# Shaping a nanobody to the surface of YoeB

The nanobody in this study covered a mixed surface on YoeB, a putative mRNA interferase from Pseudomonadota. The site comprised an acidic helix, a largely hydrophobic patch built from strands and loops, and a polar stretch of loop beside that patch. All structures and binding effects were computed rather than measured.

Target sequence: MNLLWTQDAWEEYLYWQKTDKRVVKKINALIKDAARSPFKGLGKPEPLKENLSGWWSRHITGEHRLVYRVQGEDGDRVLTVAQCRYHY

Starting nanobody: QVQLQESGGGLVQAGGSLRLSCTTSGFIFGFYILSWFRQAPGEEREFVGEIKGGDGSTRYADSVKGRFTISRDNAKNTFYLQMNSLKTEDTAVYYCARLRYYNGRNRLEDYDPWGQGTQVTVSS

Numbering is sequential along each chain and follows no antibody scheme. YoeB residues are always marked as the target's, and all others belong to the nanobody, whose binding loops are CDR1, CDR2 and CDR3. Each round mutated the best design so far and was judged against it.

## Round 1: G30→W

With G30→W installed, the nanobody was predicted to be an inferior binder. G30, in CDR1, had only grazed target N51 and L52. The variant could not be placed reliably, so its contacts were unknown, but the bulky indole may have lacked room beside that loop. Glycine stayed.

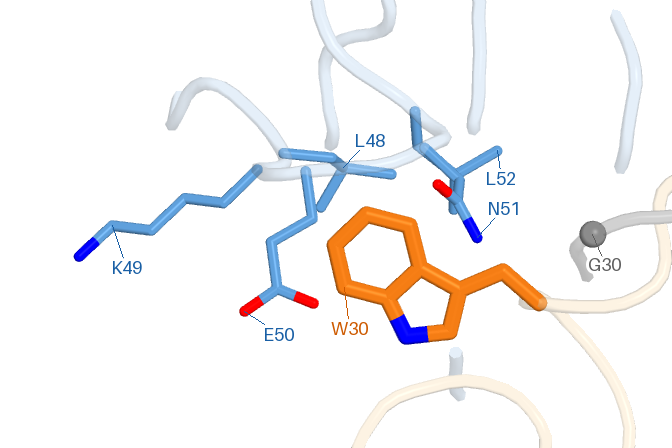
G30→W near target L48, K49, E50, N51 and L52, with the old side chain in gray, the new one in orange and target residues in blue. Dashes in these pictures mark polar contacts in a single prediction; the text counts only contacts that most of the models share.

## Round 2: F31→R, Y32→V and R98→K

After F31→R, Y32→V and R98→K, predicted affinity worsened. In CDR1, F31 had rested against target L52, W55, V67 and A82, and Y32 had hydrogen-bonded to target D8. R98, in CDR3, had formed a salt bridge with the same aspartate. No dependable complex emerged, and the set was dropped. Burying a charge in the hydrophobic patch was one plausible cost.

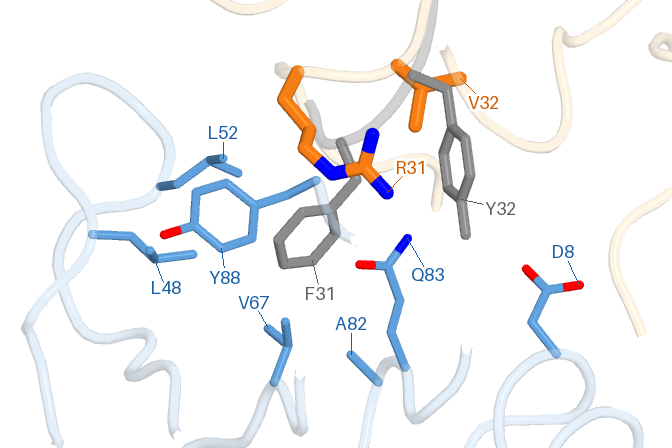
F31→R and Y32→V, overlaid on the earlier pose, with target D8, L48, L52, V67, A82, Q83 and Y88.

## Round 3: G53→A

Against the best design so far, G53→A was computed to be equivalent. In CDR2, a glancing contact with target N51 became a backbone hydrogen bond. The added methyl group seemed tolerated but brought no clear benefit, so it was not adopted here.

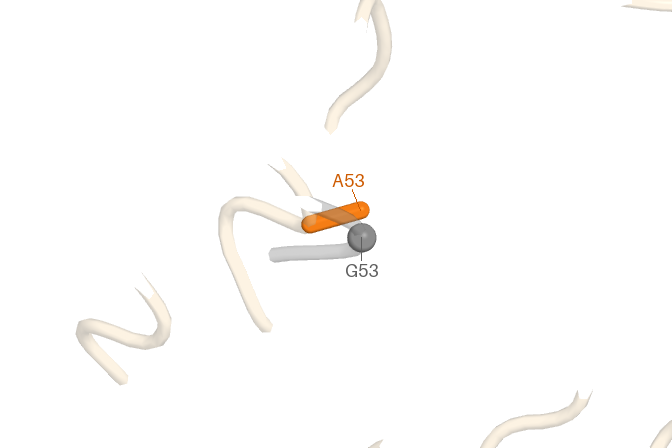
G53→A, with no target residue near enough to be drawn.

## Round 4: I28→W

When mutated by I28→W, the nanobody was expected to bind less strongly. I28, in CDR1, had leaned on target W55. The variant's placement was uncertain, but a large, rigid ring probably fitted there less well than a compact aliphatic group. Isoleucine was retained.

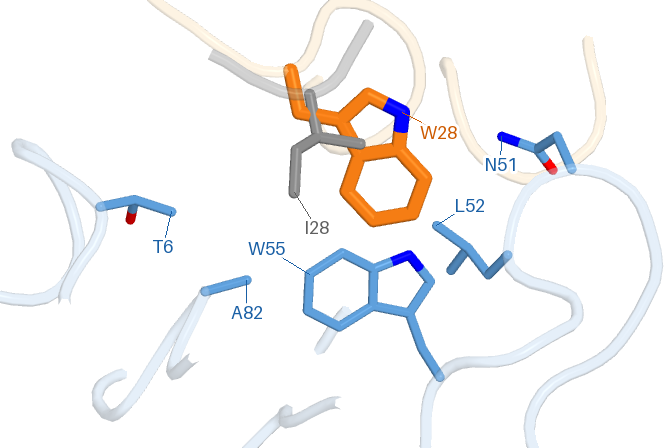
I28→W with target T6, N51, L52, W55 and A82.

## Round 5: G30→S and Y32→E

The predicted affinity of the G30→S, Y32→E variant decreased, and it was set aside without a trustworthy pose. Glutamate replaced a hydrogen-bond partner of target D8 with a like charge, while serine may have crowded target N51 and L52. Either could have been responsible.

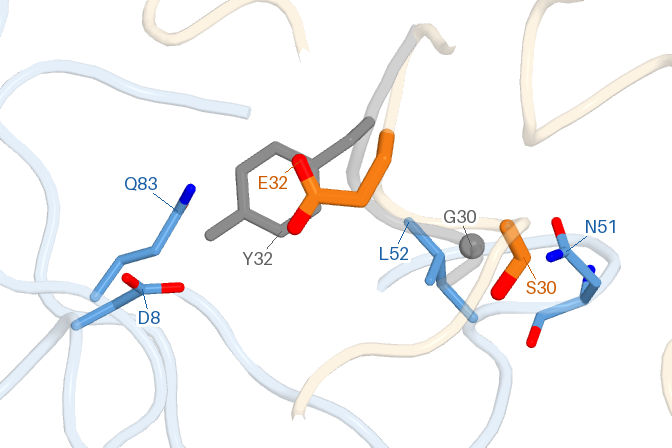
Y32→E and G30→S, overlaid on the earlier pose, with target D8, N51, L52 and Q83.

## Round 6: G54→T and R98→K

With G54→T and R98→K installed, the modelled binder was inferior. The backbone of G54, in CDR2, had hydrogen-bonded to target N51. Branched threonine might have strained that turn, or lysine might have paired less well than arginine with target D8. The binding geometry was unresolved, and neither mutation was kept.

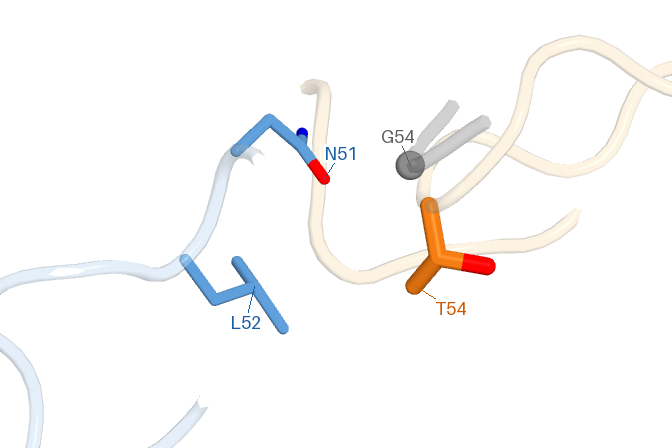
G54→T, overlaid on the earlier pose, with target N51 and L52.

## Round 7: Y32→R

After Y32→R, predicted affinity was maintained. Arginine replaced the hydrogen bond to target D8 with salt bridges to target D8 and E12, and it hydrogen-bonded to target Q83. However, R100 in CDR3 lost its own bridge to target E12, so the arginines may have competed for one partner. Tyrosine stayed.

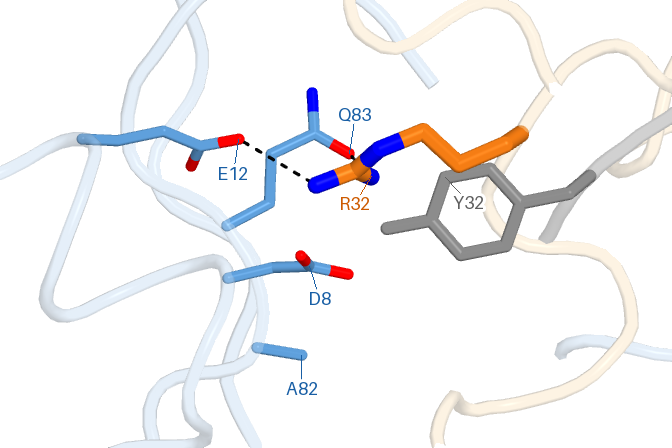
Y32→R with target D8, E12, A82 and Q83.

## Round 8: Y32→S

Compared with the best design so far, Y32→S was predicted to be equivalent. Serine made no lasting contact, but F31 now reached target Y88 and framework residue N74 hydrogen-bonded to target N51, perhaps compensating. The starting design remained the reference.

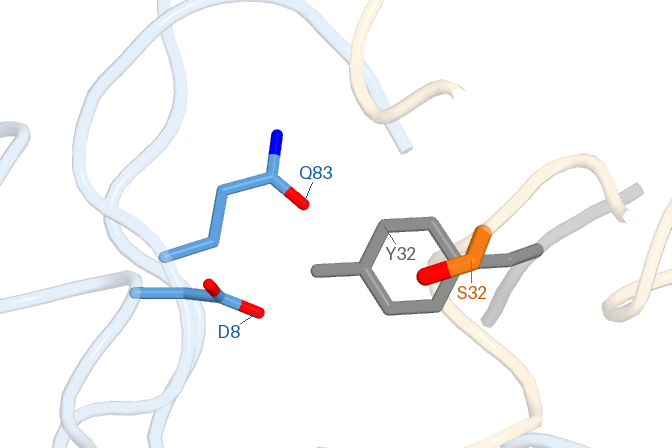
Y32→S with target D8 and Q83.

## Round 9: F31→L and R100→H

When mutated by F31→L and R100→H, the nanobody was predicted to bind far more strongly. L31 kept the packing against target L52, V67 and A82, and exchanged target W55 for target Q83 and Y88. H100 lay against target Y86, giving up arginine's salt bridges to target D8, E11 and E12.

Leucine may have fitted the hydrophobic patch better than a flat ring, although this round could not apportion the gain. Both mutations were carried forward.

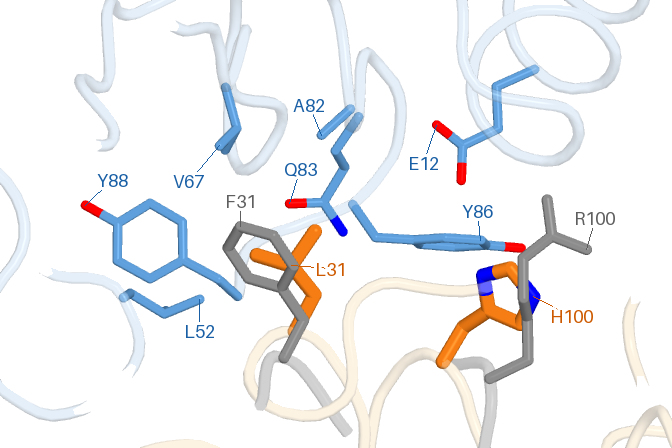
F31→L and R100→H with target E12, L52, V67, A82, Q83, Y86 and Y88.

## Round 10: I28→L, R98→V and Y101→A

The computed affinity of the I28→L, R98→V, Y101→A variant decreased sharply. Valine could not preserve the salt bridge to target D8, and leucine reshaped the side chain facing target W55. In CDR3, alanine removed a tyrosine that had hydrogen-bonded to target E63 and rested on target Y86. No reliable structure showed which change mattered, and all were discarded.

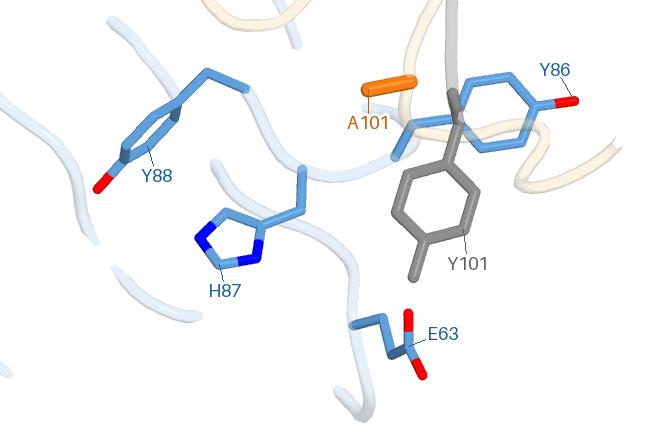
Y101→A, overlaid on the earlier pose, with target E63, Y86, H87 and Y88.

## Round 11: G30→L and Y32→K

With G30→L and Y32→K installed, the nanobody was predicted to be a far inferior binder. L30 pressed against target N51 and L52, and K32 formed salt bridges with target D8 and E12, but G53 lost a backbone hydrogen bond to target N51. Since a positive charge at position 32 had been tolerated earlier, bulk at position 30 was the likelier cause. Despite its new contacts, the pair was dropped.

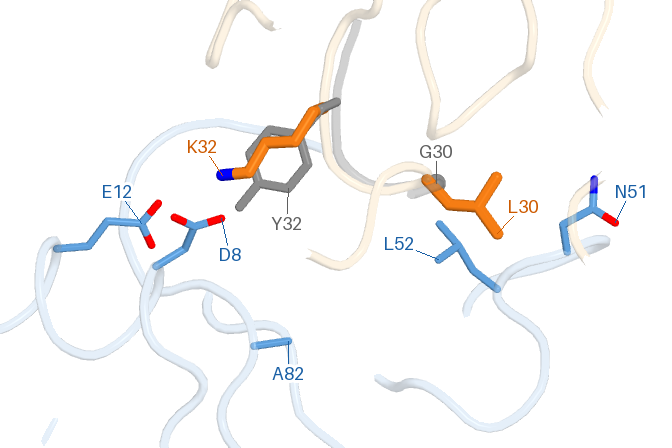
Y32→K and G30→L with target D8, E12, N51, L52 and A82.

## Round 12: G54→N

Against the best design so far, G54→N was computed to be better. In that design, G54 only brushed target E50 and N51, whereas N54 made backbone hydrogen bonds with target N51, including a link between the main chains. Asparagine readily adopts glycine-like turn conformations, so it may have steadied CDR2 in a way that threonine could not. It was carried forward.

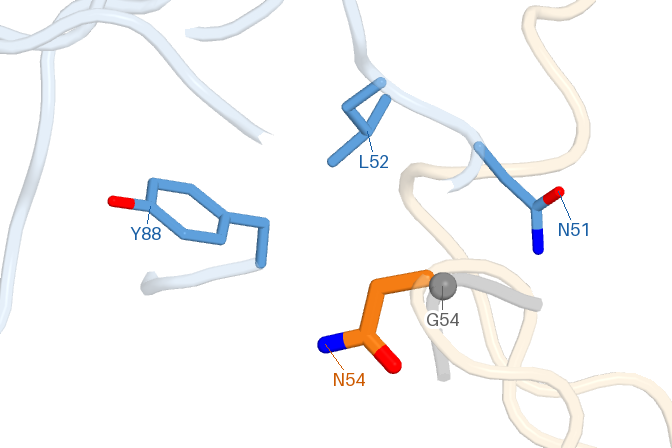
G54→N with target N51, L52 and Y88.

## Round 13: I28→R, D55→N and R98→K

After I28→R, D55→N and R98→K, predicted affinity worsened greatly, and no credible pose was found. D55, in CDR2, had scarcely met target N51. Suspicion therefore fell more on the new charge facing target W55 and the altered partner for target D8. None of the mutations was kept.

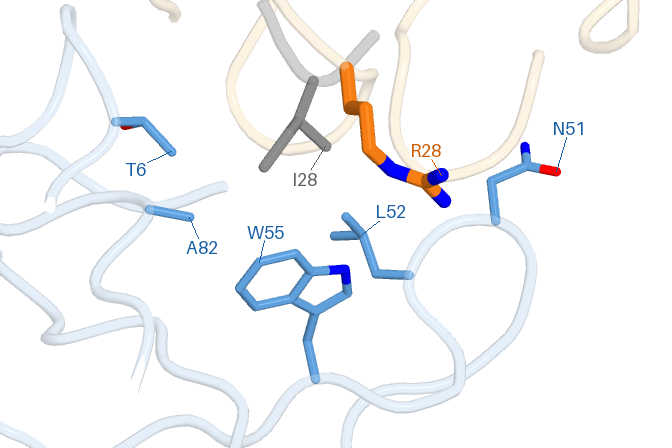
I28→R, overlaid on the earlier pose, with target T6, N51, L52, W55 and A82.

## Round 14: L31→N and D55→S

When mutated by L31→N and D55→S, the nanobody was expected to bind far less strongly. L31 had nestled among target L52, V67, A82 and Q83, while D55 was peripheral. Burying a polar amide in that patch was probably costly, though the complex was too uncertain to confirm it. The pair was rejected.

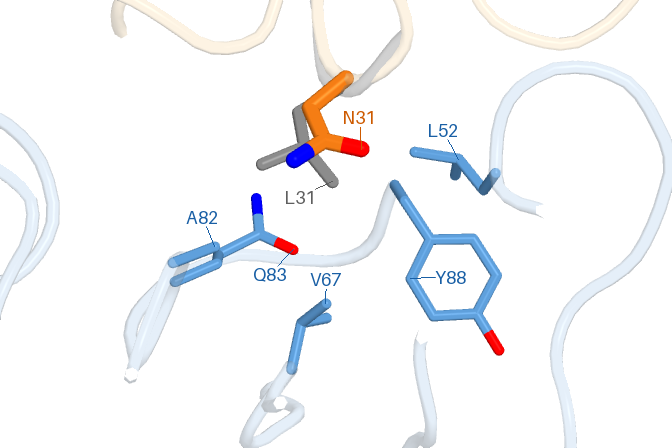
L31→N, overlaid on the earlier pose, with target L52, V67, A82, Q83 and Y88.

## Round 15: I28→V, G53→A and H100→R

The predicted affinity of the I28→V, G53→A, H100→R variant increased. V28 still touched target W55, while A53 lost glycine's backbone hydrogen bond to target N51. R100 gave up histidine's contact with target Y86 but formed salt bridges with target D8, E11 and E12. It also lay along that helix and hydrogen-bonded to the backbone of target D8.

Elsewhere, N54 gained packing against target L52 and N74 against target N51. Y102 replaced Y101 on target Y86, and Y32 lost its packing against target D8. Charge complementarity plausibly helped, but no mutation was isolated. All three were carried forward.

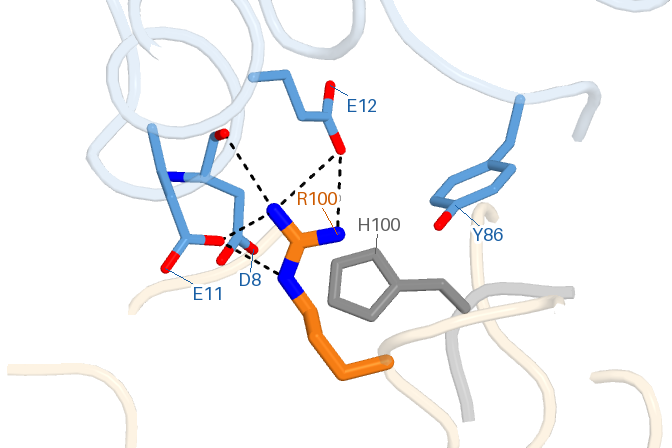
H100→R with target D8, E11, E12 and Y86.

## Round 16: L31→T, D55→L and Y101→N

With L31→T, D55→L and Y101→N installed, the modelled binder was far inferior and had no well-defined pose. D55 and Y101 had made only marginal contacts, whereas L31 had filled the hydrophobic patch. The smaller, more polar threonine was thus the leading suspect. The set was discarded.

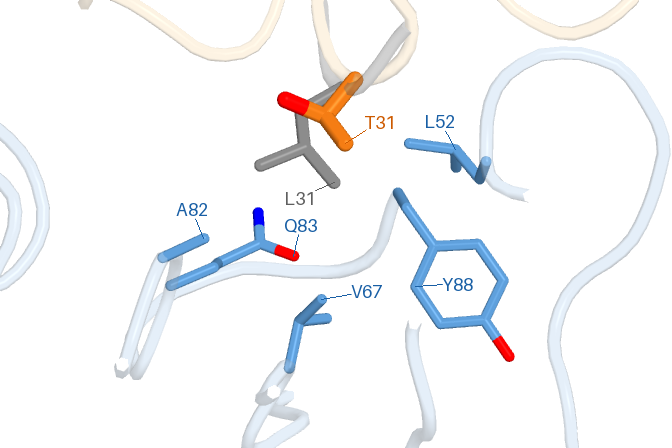
L31→T, overlaid on the earlier pose, with target L52, V67, A82, Q83 and Y88.

## Round 17: N54→Q and D55→R

After N54→Q and D55→R, predicted affinity worsened. Q54 preserved the contact with target L52, and R55 gained a salt bridge to target E50. However, R100 lost its hydrogen bond to the backbone of target D8 and its packing against target E12, while Y101 replaced Y102 on target Y86. The CDR2 changes may have shifted the nanobody at CDR3's expense, and neither was kept.

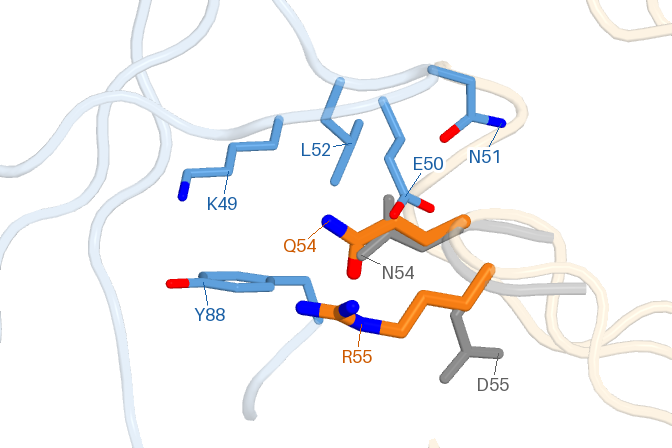
N54→Q and D55→R with target K49, E50, N51, L52 and Y88.

## The final design

The best design came from round 15 and was predicted to bind far better than the start. It carried I28→V, F31→L, G53→A and G54→N, with position 100 back at arginine.

Final nanobody: QVQLQESGGGLVQAGGSLRLSCTTSGFVFGLYILSWFRQAPGEEREFVGEIKANDGSTRYADSVKGRFTISRDNAKNTFYLQMNSLKTEDTAVYYCARLRYYNGRNRLEDYDPWGQGTQVTVSS

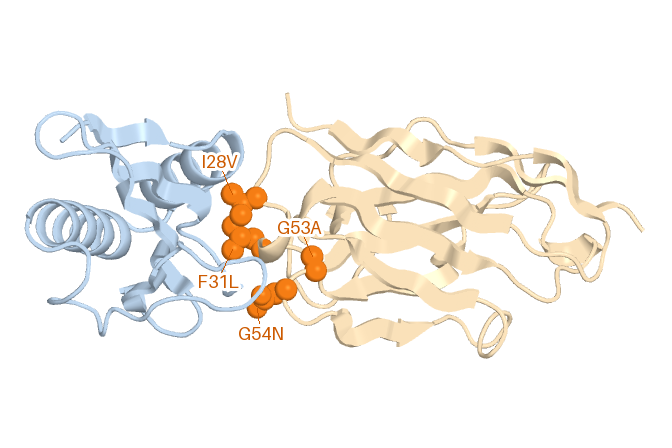
The final complex, with the target in pale blue, the nanobody in pale orange and side chains that differ from the start as orange spheres.

## What YoeB wants from a binder

The predictions favored compact aliphatic side chains in CDR1: leucine at position 31 against target L52, V67, A82, Q83 and Y88, and valine or isoleucine at position 28 against target W55. The best design met the acidic helix with R98 and R100, although histidine at position 100 also appeared in a much improved variant. Asparagine at position 54 suited the loop around target N51 and L52, supported by N74, and a CDR3 tyrosine covered target Y86. Position 32 accepted tyrosine, arginine or serine.

The predictions disfavored tryptophan at positions 28 and 30. Every variant that replaced G30, replaced R98 or made position 31 polar also fared worse, though mostly alongside other mutations. Additional salt bridges were no assurance of better predicted binding when existing contacts were lost in exchange.